# A minibinder for the molybdopterin synthase sulfur carrier subunit

The starting design is a 72-residue helical minibinder that lays its second and third helices against the target, the sulfur carrier subunit of molybdopterin synthase.

Target sequence: MKVTVLLFAALREAAGTSELELELADGTTISGLISRLERDHPGLAAHLPHAKPAVNRRLVDGATILHDGDEVAFLPPVGGG

Starting design: NLEKEILKLYKESKGNEVDFYIRVDEFIDKNYAKKYNLTDDEIDKIAQLIVKYFFKGDKKAFEEAEKIIKKR

Co-folded model of the target and the binder:
């Protein structure tokens, strides 16, 4: 299955792009996607644990199962500046 | 002006705060980042402040976002 990953803030900077398209095994979860991203882009490992995942513009958790065509955003943590 | 453009994005997001953040971040990146030499972190902070203005009732947050854009 194919998913589109949107990256923001430090993730965008570390990856050098705002968007990735990935082919994943059927049944891959958000946690599995995070592991894949850390393998493919080691510079993301420092930032991904702090990001909030959203699927199709709705916040989700690591156990959420992904489907073909999903948009996955890794949003920066809500923080006081 | 910026506030009118952002109001348009707010209406398009239809109450979805995540969708609004994404739309605003993209808009600032495309239209303001190069002009004002904004970093990726500054773009995020601007978008977060605009979300606070529209979704959290923070009446000063939009003005704070504008100050980051102009660095004043």
């Amino acid at each position: 299955m194919k998913v589109t990953v949107l990256l923001f803030a430090a993730l965008r900077e570390a990856a050098g792009t705002s968007e990735l398209e990935l082919e994943l095994a059927d049944g891959t979860t958000i946690s599995g996607l995070i592991s894949r991203l850390e393998r493919d882009h080691p510079g993301l490992a420092a930032h991904l644990p702090h990001a909030k995942p959203a699927v199709n513009r709705r916040l989700v958790d690591g156990a959420t199962i992904l489907h073909d065509g999903d948009e996955v955003a890794f949003l920066p943590p809500v923080g006081g500046g | 002006n910026l506030e009118k453009e952002i109001l348009k994005l707010y209406k398009e997001s239809k109450g979805n705060e995540v969708d609004f953040y994404i739309r605003v971040d993209e808009f600032i990146d495309k239209n303001y980042a190069k002009k004002y030499n904004l970093t990726d972190d500054e773009i995020d902070k601007i978008a977060q402040l605009i979300v606070k203005y529209f979704f959290k009732g923070d009446k000063k947050a939009f003005e704070e976002a504008e100050k980051i854009i102009k660095k004043r």

In binder helix 2, Val18, Tyr21 and Ile22 cover a largely nonpolar surface that includes target Leu6, Phe8, Leu59, Leu75 and Pro76. Target Arg57 forms a salt bridge with binder Asp19, while target Arg12 pairs with binder Asp25 and Asp40. Helix 3 runs past target Ala9.

All structures and effects on binding described here come from a prediction model, with no laboratory measurement behind them. Each trial is compared with the baseline, meaning the best design so far.

## Helix 3 and the approach to helix 2

Trial 1 makes the change K45R in helix 3, where Lys45 has no lasting contact with the target. Predicted binding is essentially unchanged, and the baseline keeps its lysine. Arg45 finds no partner either, so exchanging one positive side chain for another probably alters little.

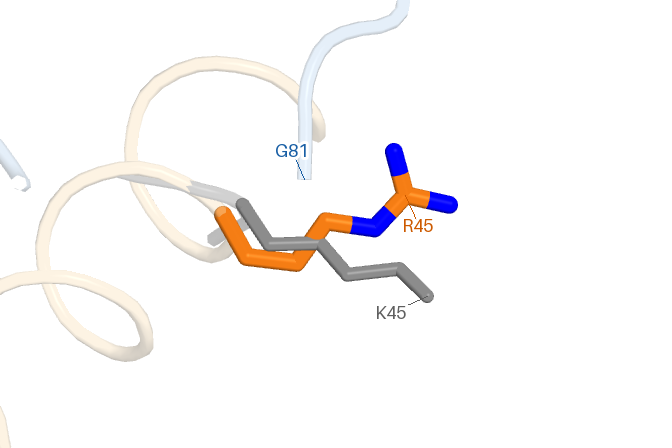
K45R near target Gly81, with the old side chain in gray, the new one in orange and the target in blue. Throughout, dashed lines are the polar contacts of just the one model drawn; only those that persist from model to model count as bonds in the text.

Trial 2 combines N16D and V18T. Binder Asn16, in a loop, hydrogen bonds to the backbone of target Arg57, and Val18 rests against target Arg57, Leu59 and Leu75. The result is a large predicted loss, and the model cannot place the binder with confidence. Aspartate lacks asparagine's hydrogen bond donor, and threonine brings a hydroxyl into a greasy site. Either could be responsible.

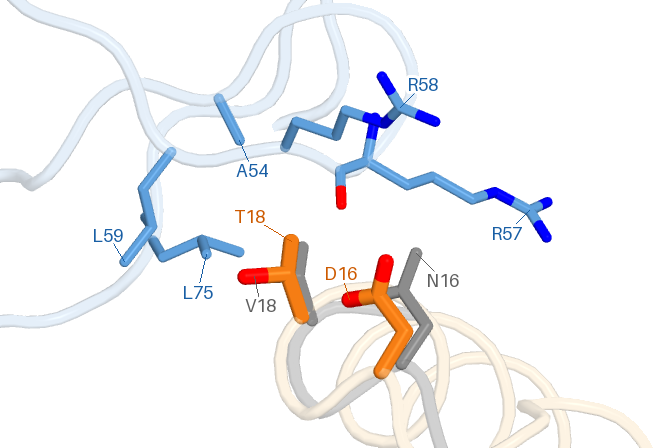
N16D and V18T with target Ala54, Arg57, Arg58, Leu59 and Leu75.

Trial 3 introduces D41I and K45F, replacing helix 3 residues that make no consistent target contact. This is a better predicted binder, and both changes enter the baseline. Ile41 now lies against target Ala9 and Ala10, Phe45 stays unengaged, and binder Asp40 is no longer close to the like charge of target Glu13. Covering the alanines while shedding negative charge plausibly helps, though neither change is tested alone.

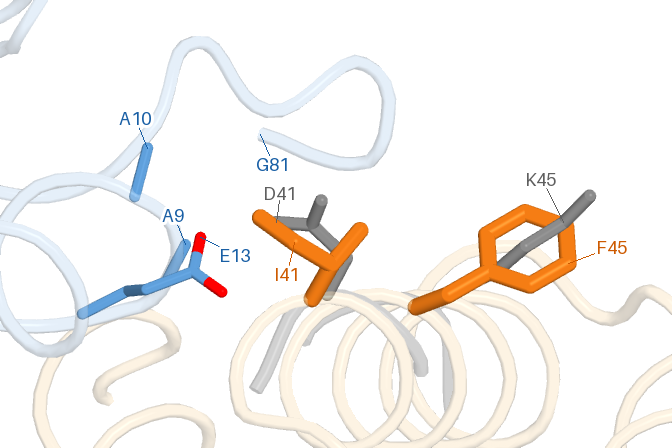
D41I and K45F with target Ala9, Ala10, Glu13 and Gly81.

Trial 4 pairs Q48Y with K52D. Binder Gln48 leans on target Val78, while binder Lys52 has no regular partner on the target. By the model, the variant is far less likely to bind. Yet Tyr48 keeps the Val78 contact, meets target Pro76 and hydrogen bonds to its backbone, and Asp52 remains free. These contacts do not explain the loss.

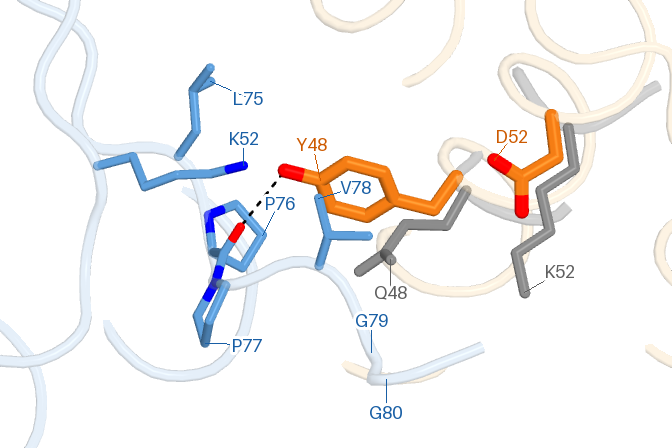
Q48Y and K52D with the target's Lys52 and its stretch from Leu75 to Gly80.

## Helix 2 and the near end of helix 3

Trial 5 tests E17P with I43V. Binder Glu17 only grazes target Gly81, as Ile43 does target Arg12. The pair gives a predicted loss. Pro17 has no stable contact, Val43 still grazes Arg12, and binder Gln48 leaves target Val78. Proline restricts the backbone and valine is smaller than isoleucine, so either might shift how the helices sit.

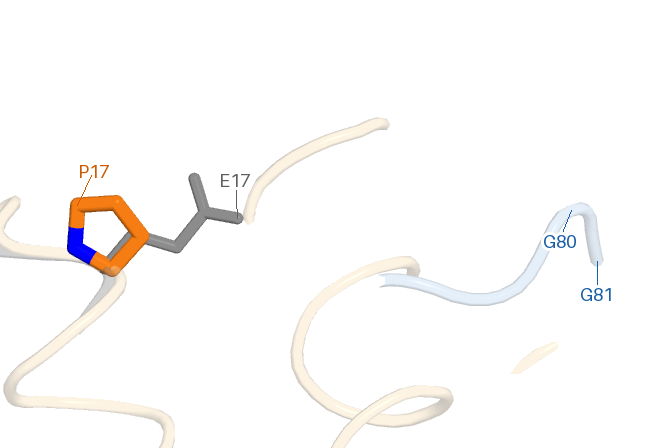
E17P beside target Gly80 and Gly81.

In trial 6 the changes are Y21S and I41V. Binder Tyr21 lies against target Phe8, Leu75 and Pro76, and Ile41 covers target Ala9 and Ala10. The variant is a much poorer predicted binder. Ser21 holds none of the ring's contacts, Val41 only brushes the alanines and target Glu13, and binder Gln48 parts from target Val78. Lost nonpolar packing is the likely cause, with each change's share unknown.

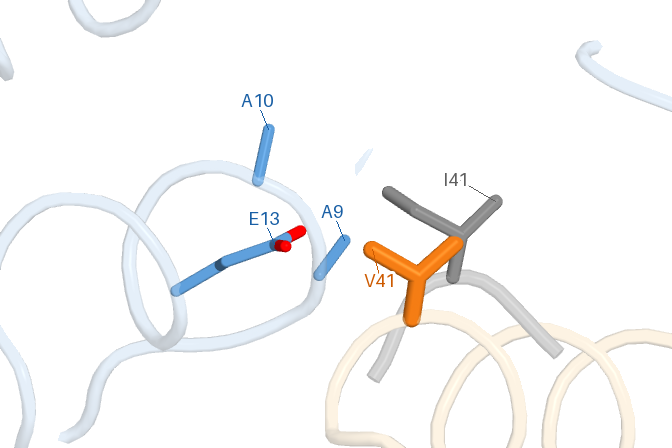
I41V with target Ala9, Ala10 and Glu13.

Trial 7 makes the single change R23K, where binder Arg23 sits near the like charge of target Arg57. The model rates this design less likely to bind. Lys23 keeps a positive charge in the same neighbourhood, so any repulsion presumably remains, and the contacts offer no reason why lysine fares worse.

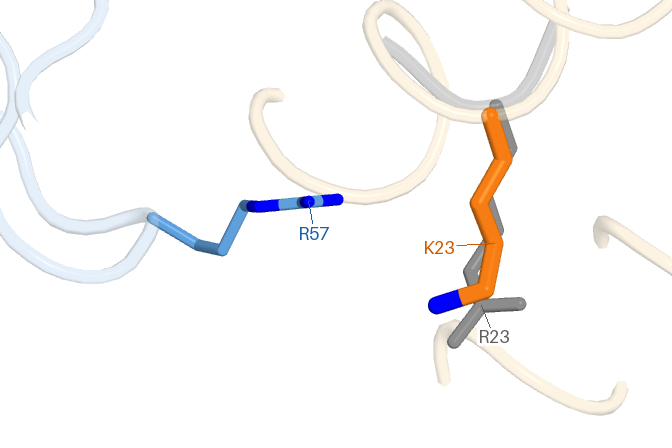
R23K next to target Arg57.

Trial 8 combines Y21F and F27Y. Binder Tyr21 contacts target Phe8, Leu75 and Pro76, whereas Phe27 does not engage the target. A predicted loss follows. Phe21 retains the same neighbours and Tyr27 gains none, so the cost could lie in removing one hydroxyl, adding the other, or both.

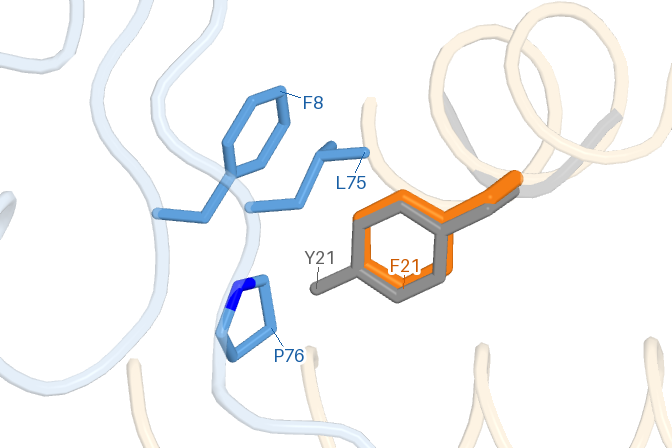
Y21F, one of the paired changes, with target Phe8, Leu75 and Pro76.

Trial 9 takes Y21F alone, at that same site against target Phe8, Leu75 and Pro76. It too is a poorer predicted binder. The ring still touches these residues, so removing the hydroxyl is enough to carry a cost. A polar tip may suit a partly exposed position, but no hydrogen bond to the target accounts for the preference.

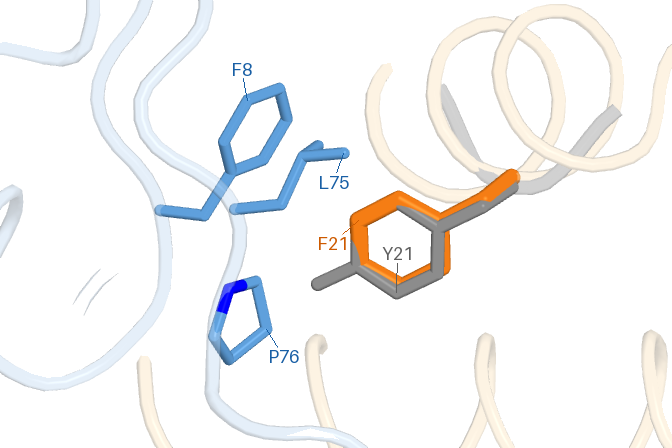
Y21F alone, with target Phe8, Leu75 and Pro76.

Trial 10 brings together V18Q and I41W. Binder Val18 sits among target Arg57, Leu59 and Leu75, and Ile41 lies over target Ala9 and Ala10. The predicted loss is large, and no reliable arrangement of the complex emerges. Glutamine may be too long and polar for the leucine patch, or tryptophan too bulky beside the alanines.

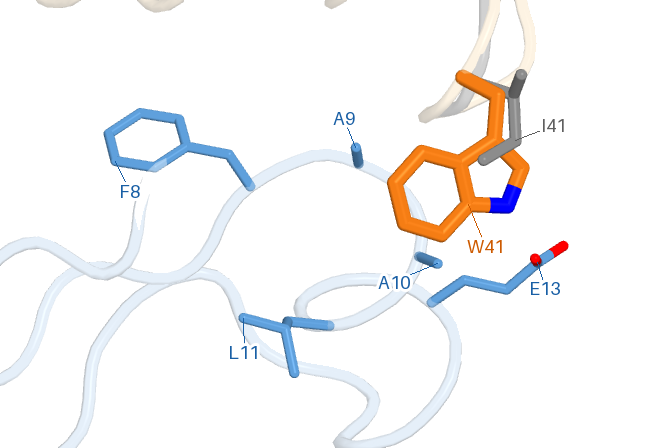
I41W laid onto the baseline's pose, with target Phe8, Ala9, Ala10, Leu11 and Glu13.

## The binder's acidic side chains

Trial 11 applies D19V to the aspartate that rests on target Arg57 and forms a salt bridge with it. The design becomes far less likely to bind, by the model, which no longer settles on a placement. Losing the charge pair probably matters, especially with binder Arg23 still positive nearby. Valine's modest tendency to form helices may add to the cost.

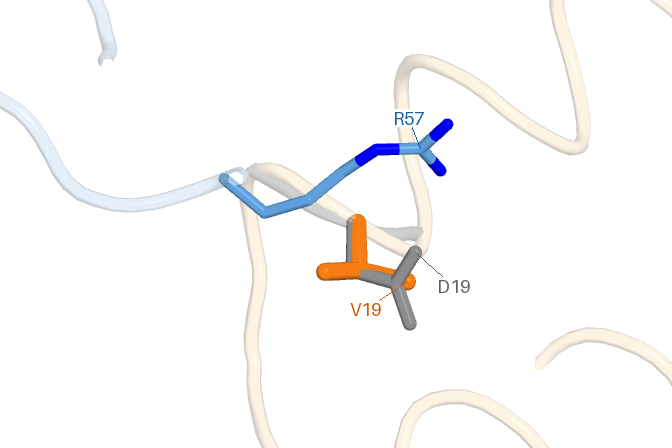
D19V laid onto the baseline's pose, beside target Arg57.

Trial 12 exchanges one acid for another at two sites, E17D and D44E. Binder Glu17 skims target Gly81, and Asp44 sits against target Ala9 and Pro76. This is a much poorer predicted binder. Asp17 loses its light contact, while Glu44 keeps the same partners. A longer acid may fit poorly against those nonpolar residues, or aspartate may unsettle helix 2, but the contacts establish neither.

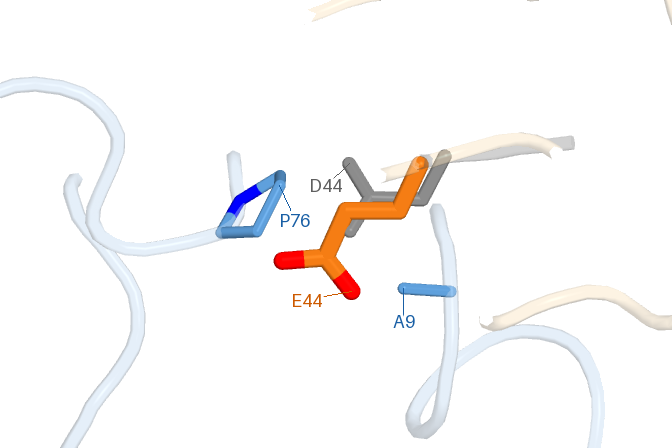
D44E with target Ala9 and Pro76.

Trial 13 makes the change D44A, again at the aspartate against target Ala9 and Pro76. It yields a predicted gain, and Ala44 joins the baseline. The alanine touches only Ala9. Binder Gln48 trades its contact with target Val78 for a hydrogen bond to the backbone of target Pro77, and binder Ile41 comes away from target Ala9 and Ala10. A small, neutral side chain probably avoids the cost of stripping water from a charge and lets helix 3 resettle. The gain also suggests that Ile41's packing is dispensable.

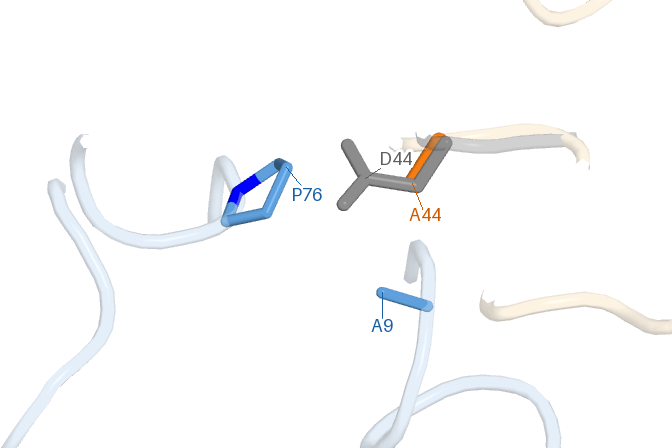
D44A with target Ala9 and Pro76.

## Helix 2 across target Phe8 and Arg12

Trial 14 tests I22A, where binder Ile22 nestles against target Leu6, Phe8 and Arg57. The outcome is a large predicted loss, with the binder's position left uncertain. A methyl group probably cannot fill the space that isoleucine occupies, leaving a gap in the middle of the interface.

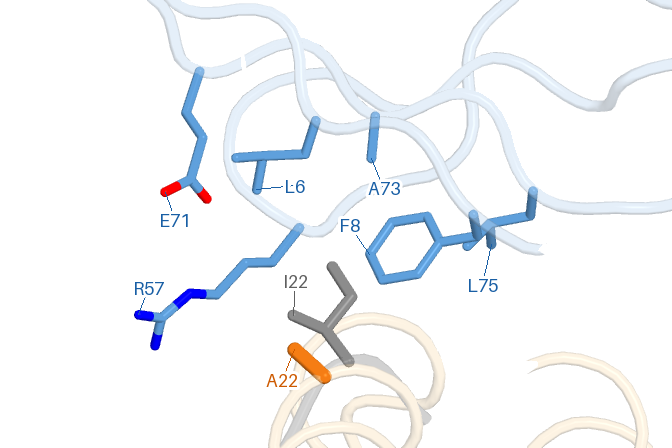
I22A with target Leu6, Phe8, Arg57, Glu71, Ala73 and Leu75.

Trial 15 introduces D29E at an aspartate that only just reaches target Arg12. The variant is about as likely to bind, by the model, and Asp29 stays. Glu29 makes the same marginal contact, which suggests that this edge of the interface tolerates either length of acid.

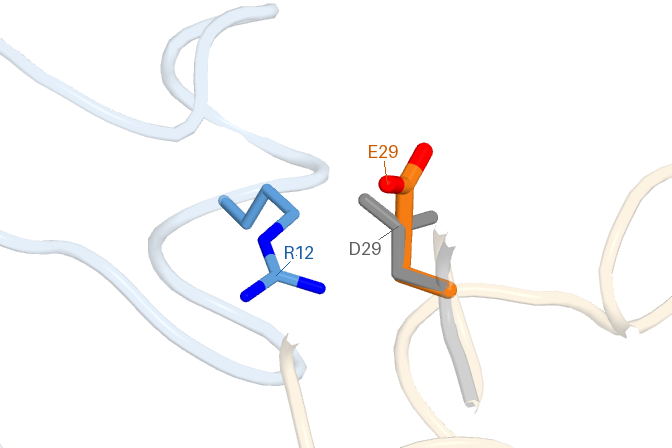
D29E near target Arg12.

Trial 16 combines K8V in helix 1 with E26R in helix 2. Neither binder Lys8 nor Glu26 has a persistent target contact. The design is a better predicted binder, and both changes are carried forward. Binder Val8 stays out of the interface, but Arg26 lies against target Phe8 and hydrogen bonds to the backbones of target Leu7 and Ser18. It also approaches the like charge of target Arg12, which now pairs with binder Asp29 in place of Asp25. Binder Ile41 regains target Ala9. Arginine's reach and hydrogen bond donors are the likeliest explanation, although a contribution from Val8 cannot be excluded.

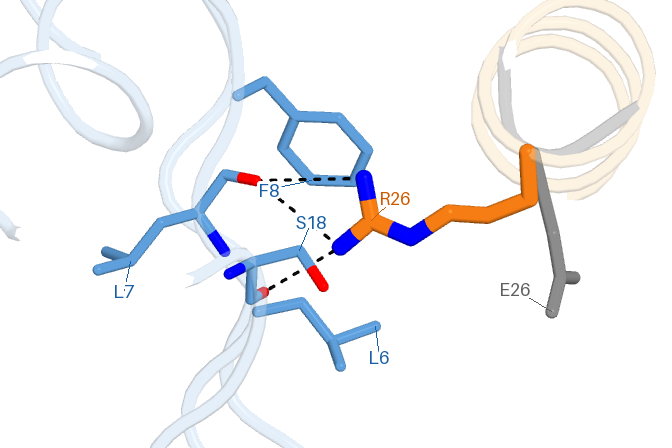
E26R with target Leu6, Leu7, Phe8 and Ser18.

Trial 17 pairs Y21S with I22M. Binder Tyr21 meets target Phe8, Leu75 and Pro76, and Ile22 meets target Leu6, Phe8 and Arg57. The model finds the variant far less likely to bind and gives it no dependable position. Serine at 21 again accompanies a large loss, which points to the missing ring, though flexible methionine may also be a poor substitute for branched isoleucine.

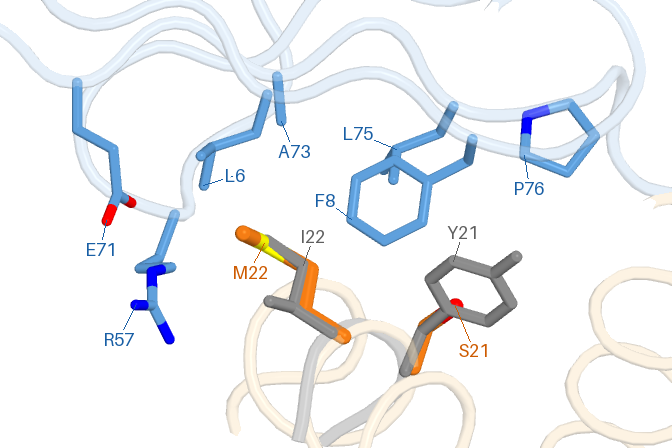
Y21S and I22M with target residues including Leu6, Phe8, Arg57, Leu75 and Pro76.

Trial 18 makes the changes V18A and Y21N. Binder Val18 contacts target Arg57, Leu59 and Leu75, next to Tyr21 on target Phe8, Leu75 and Pro76. A large predicted loss results. Ala18 merely brushes Arg57 and Leu75, Asn21 hardly reaches Leu75, and binder Ile22 loses target Leu6. Shrinking both side chains appears to loosen the whole nonpolar patch.

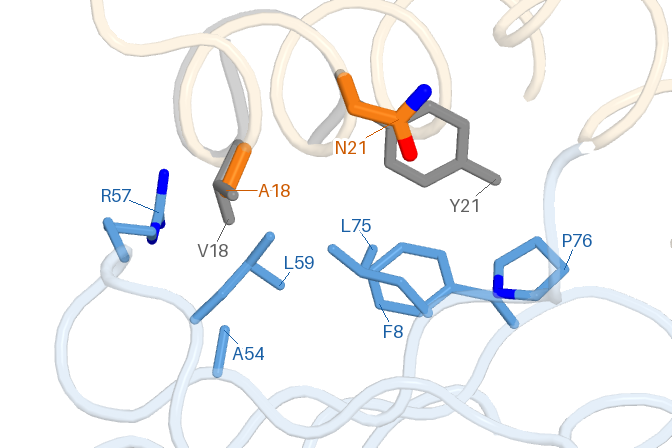
V18A and Y21N with target Phe8, Ala54, Arg57, Leu59, Leu75 and Pro76.

## The interface as a whole

The best design comes from trial 16 and carries K8V, E26R, D41I, D44A and K45F. It is a far better predicted binder than the starting design, and its interface is modelled with confidence.

Final design: NLEKEILVLYKESKGNEVDFYIRVDRFIDKNYAKKYNLTDIEIAFIAQLIVKYFFKGDKKAFEEAEKIIKKR

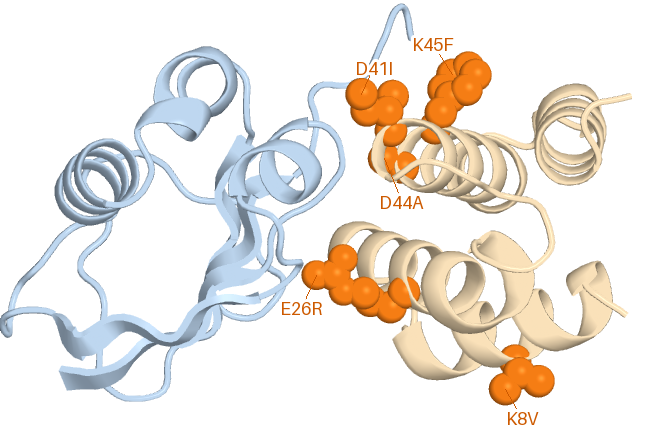
The final complex, with the target in pale blue, the binder in pale orange and side chains that differ from the start as orange spheres.

The predictions favor a binder whose helix 2 fills the nonpolar surface of target Leu6, Phe8, Leu59, Leu75 and Pro76. Single changes support isoleucine over alanine at binder position 22 and tyrosine over phenylalanine at 21. A compact hydrophobic residue such as valine appears to suit 18, although that evidence comes only from paired changes.

Around this core, they favor polar partners for the target's arginines and exposed backbone. Binder Asp19 pairs with target Arg57, whose backbone hydrogen bonds to binder Asn16, and arginine is preferred to lysine at binder position 23. Acids at binder positions 29 and 40 pair with target Arg12. The best design also reaches the target backbone through Arg26 and Gln48, though neither residue's contribution is isolated.

On helix 3, the predictions favor a small, uncharged residue at 44, facing target Ala9, with isoleucine at 41 as a plausible support. They disfavor shrinking the helix 2 core or making it more polar, and replacing the acid at 19 with valine. They also advise against judging a design by its added contacts, since the variant with Tyr48 and Asp52 touches more of the target and is still a much poorer predicted binder.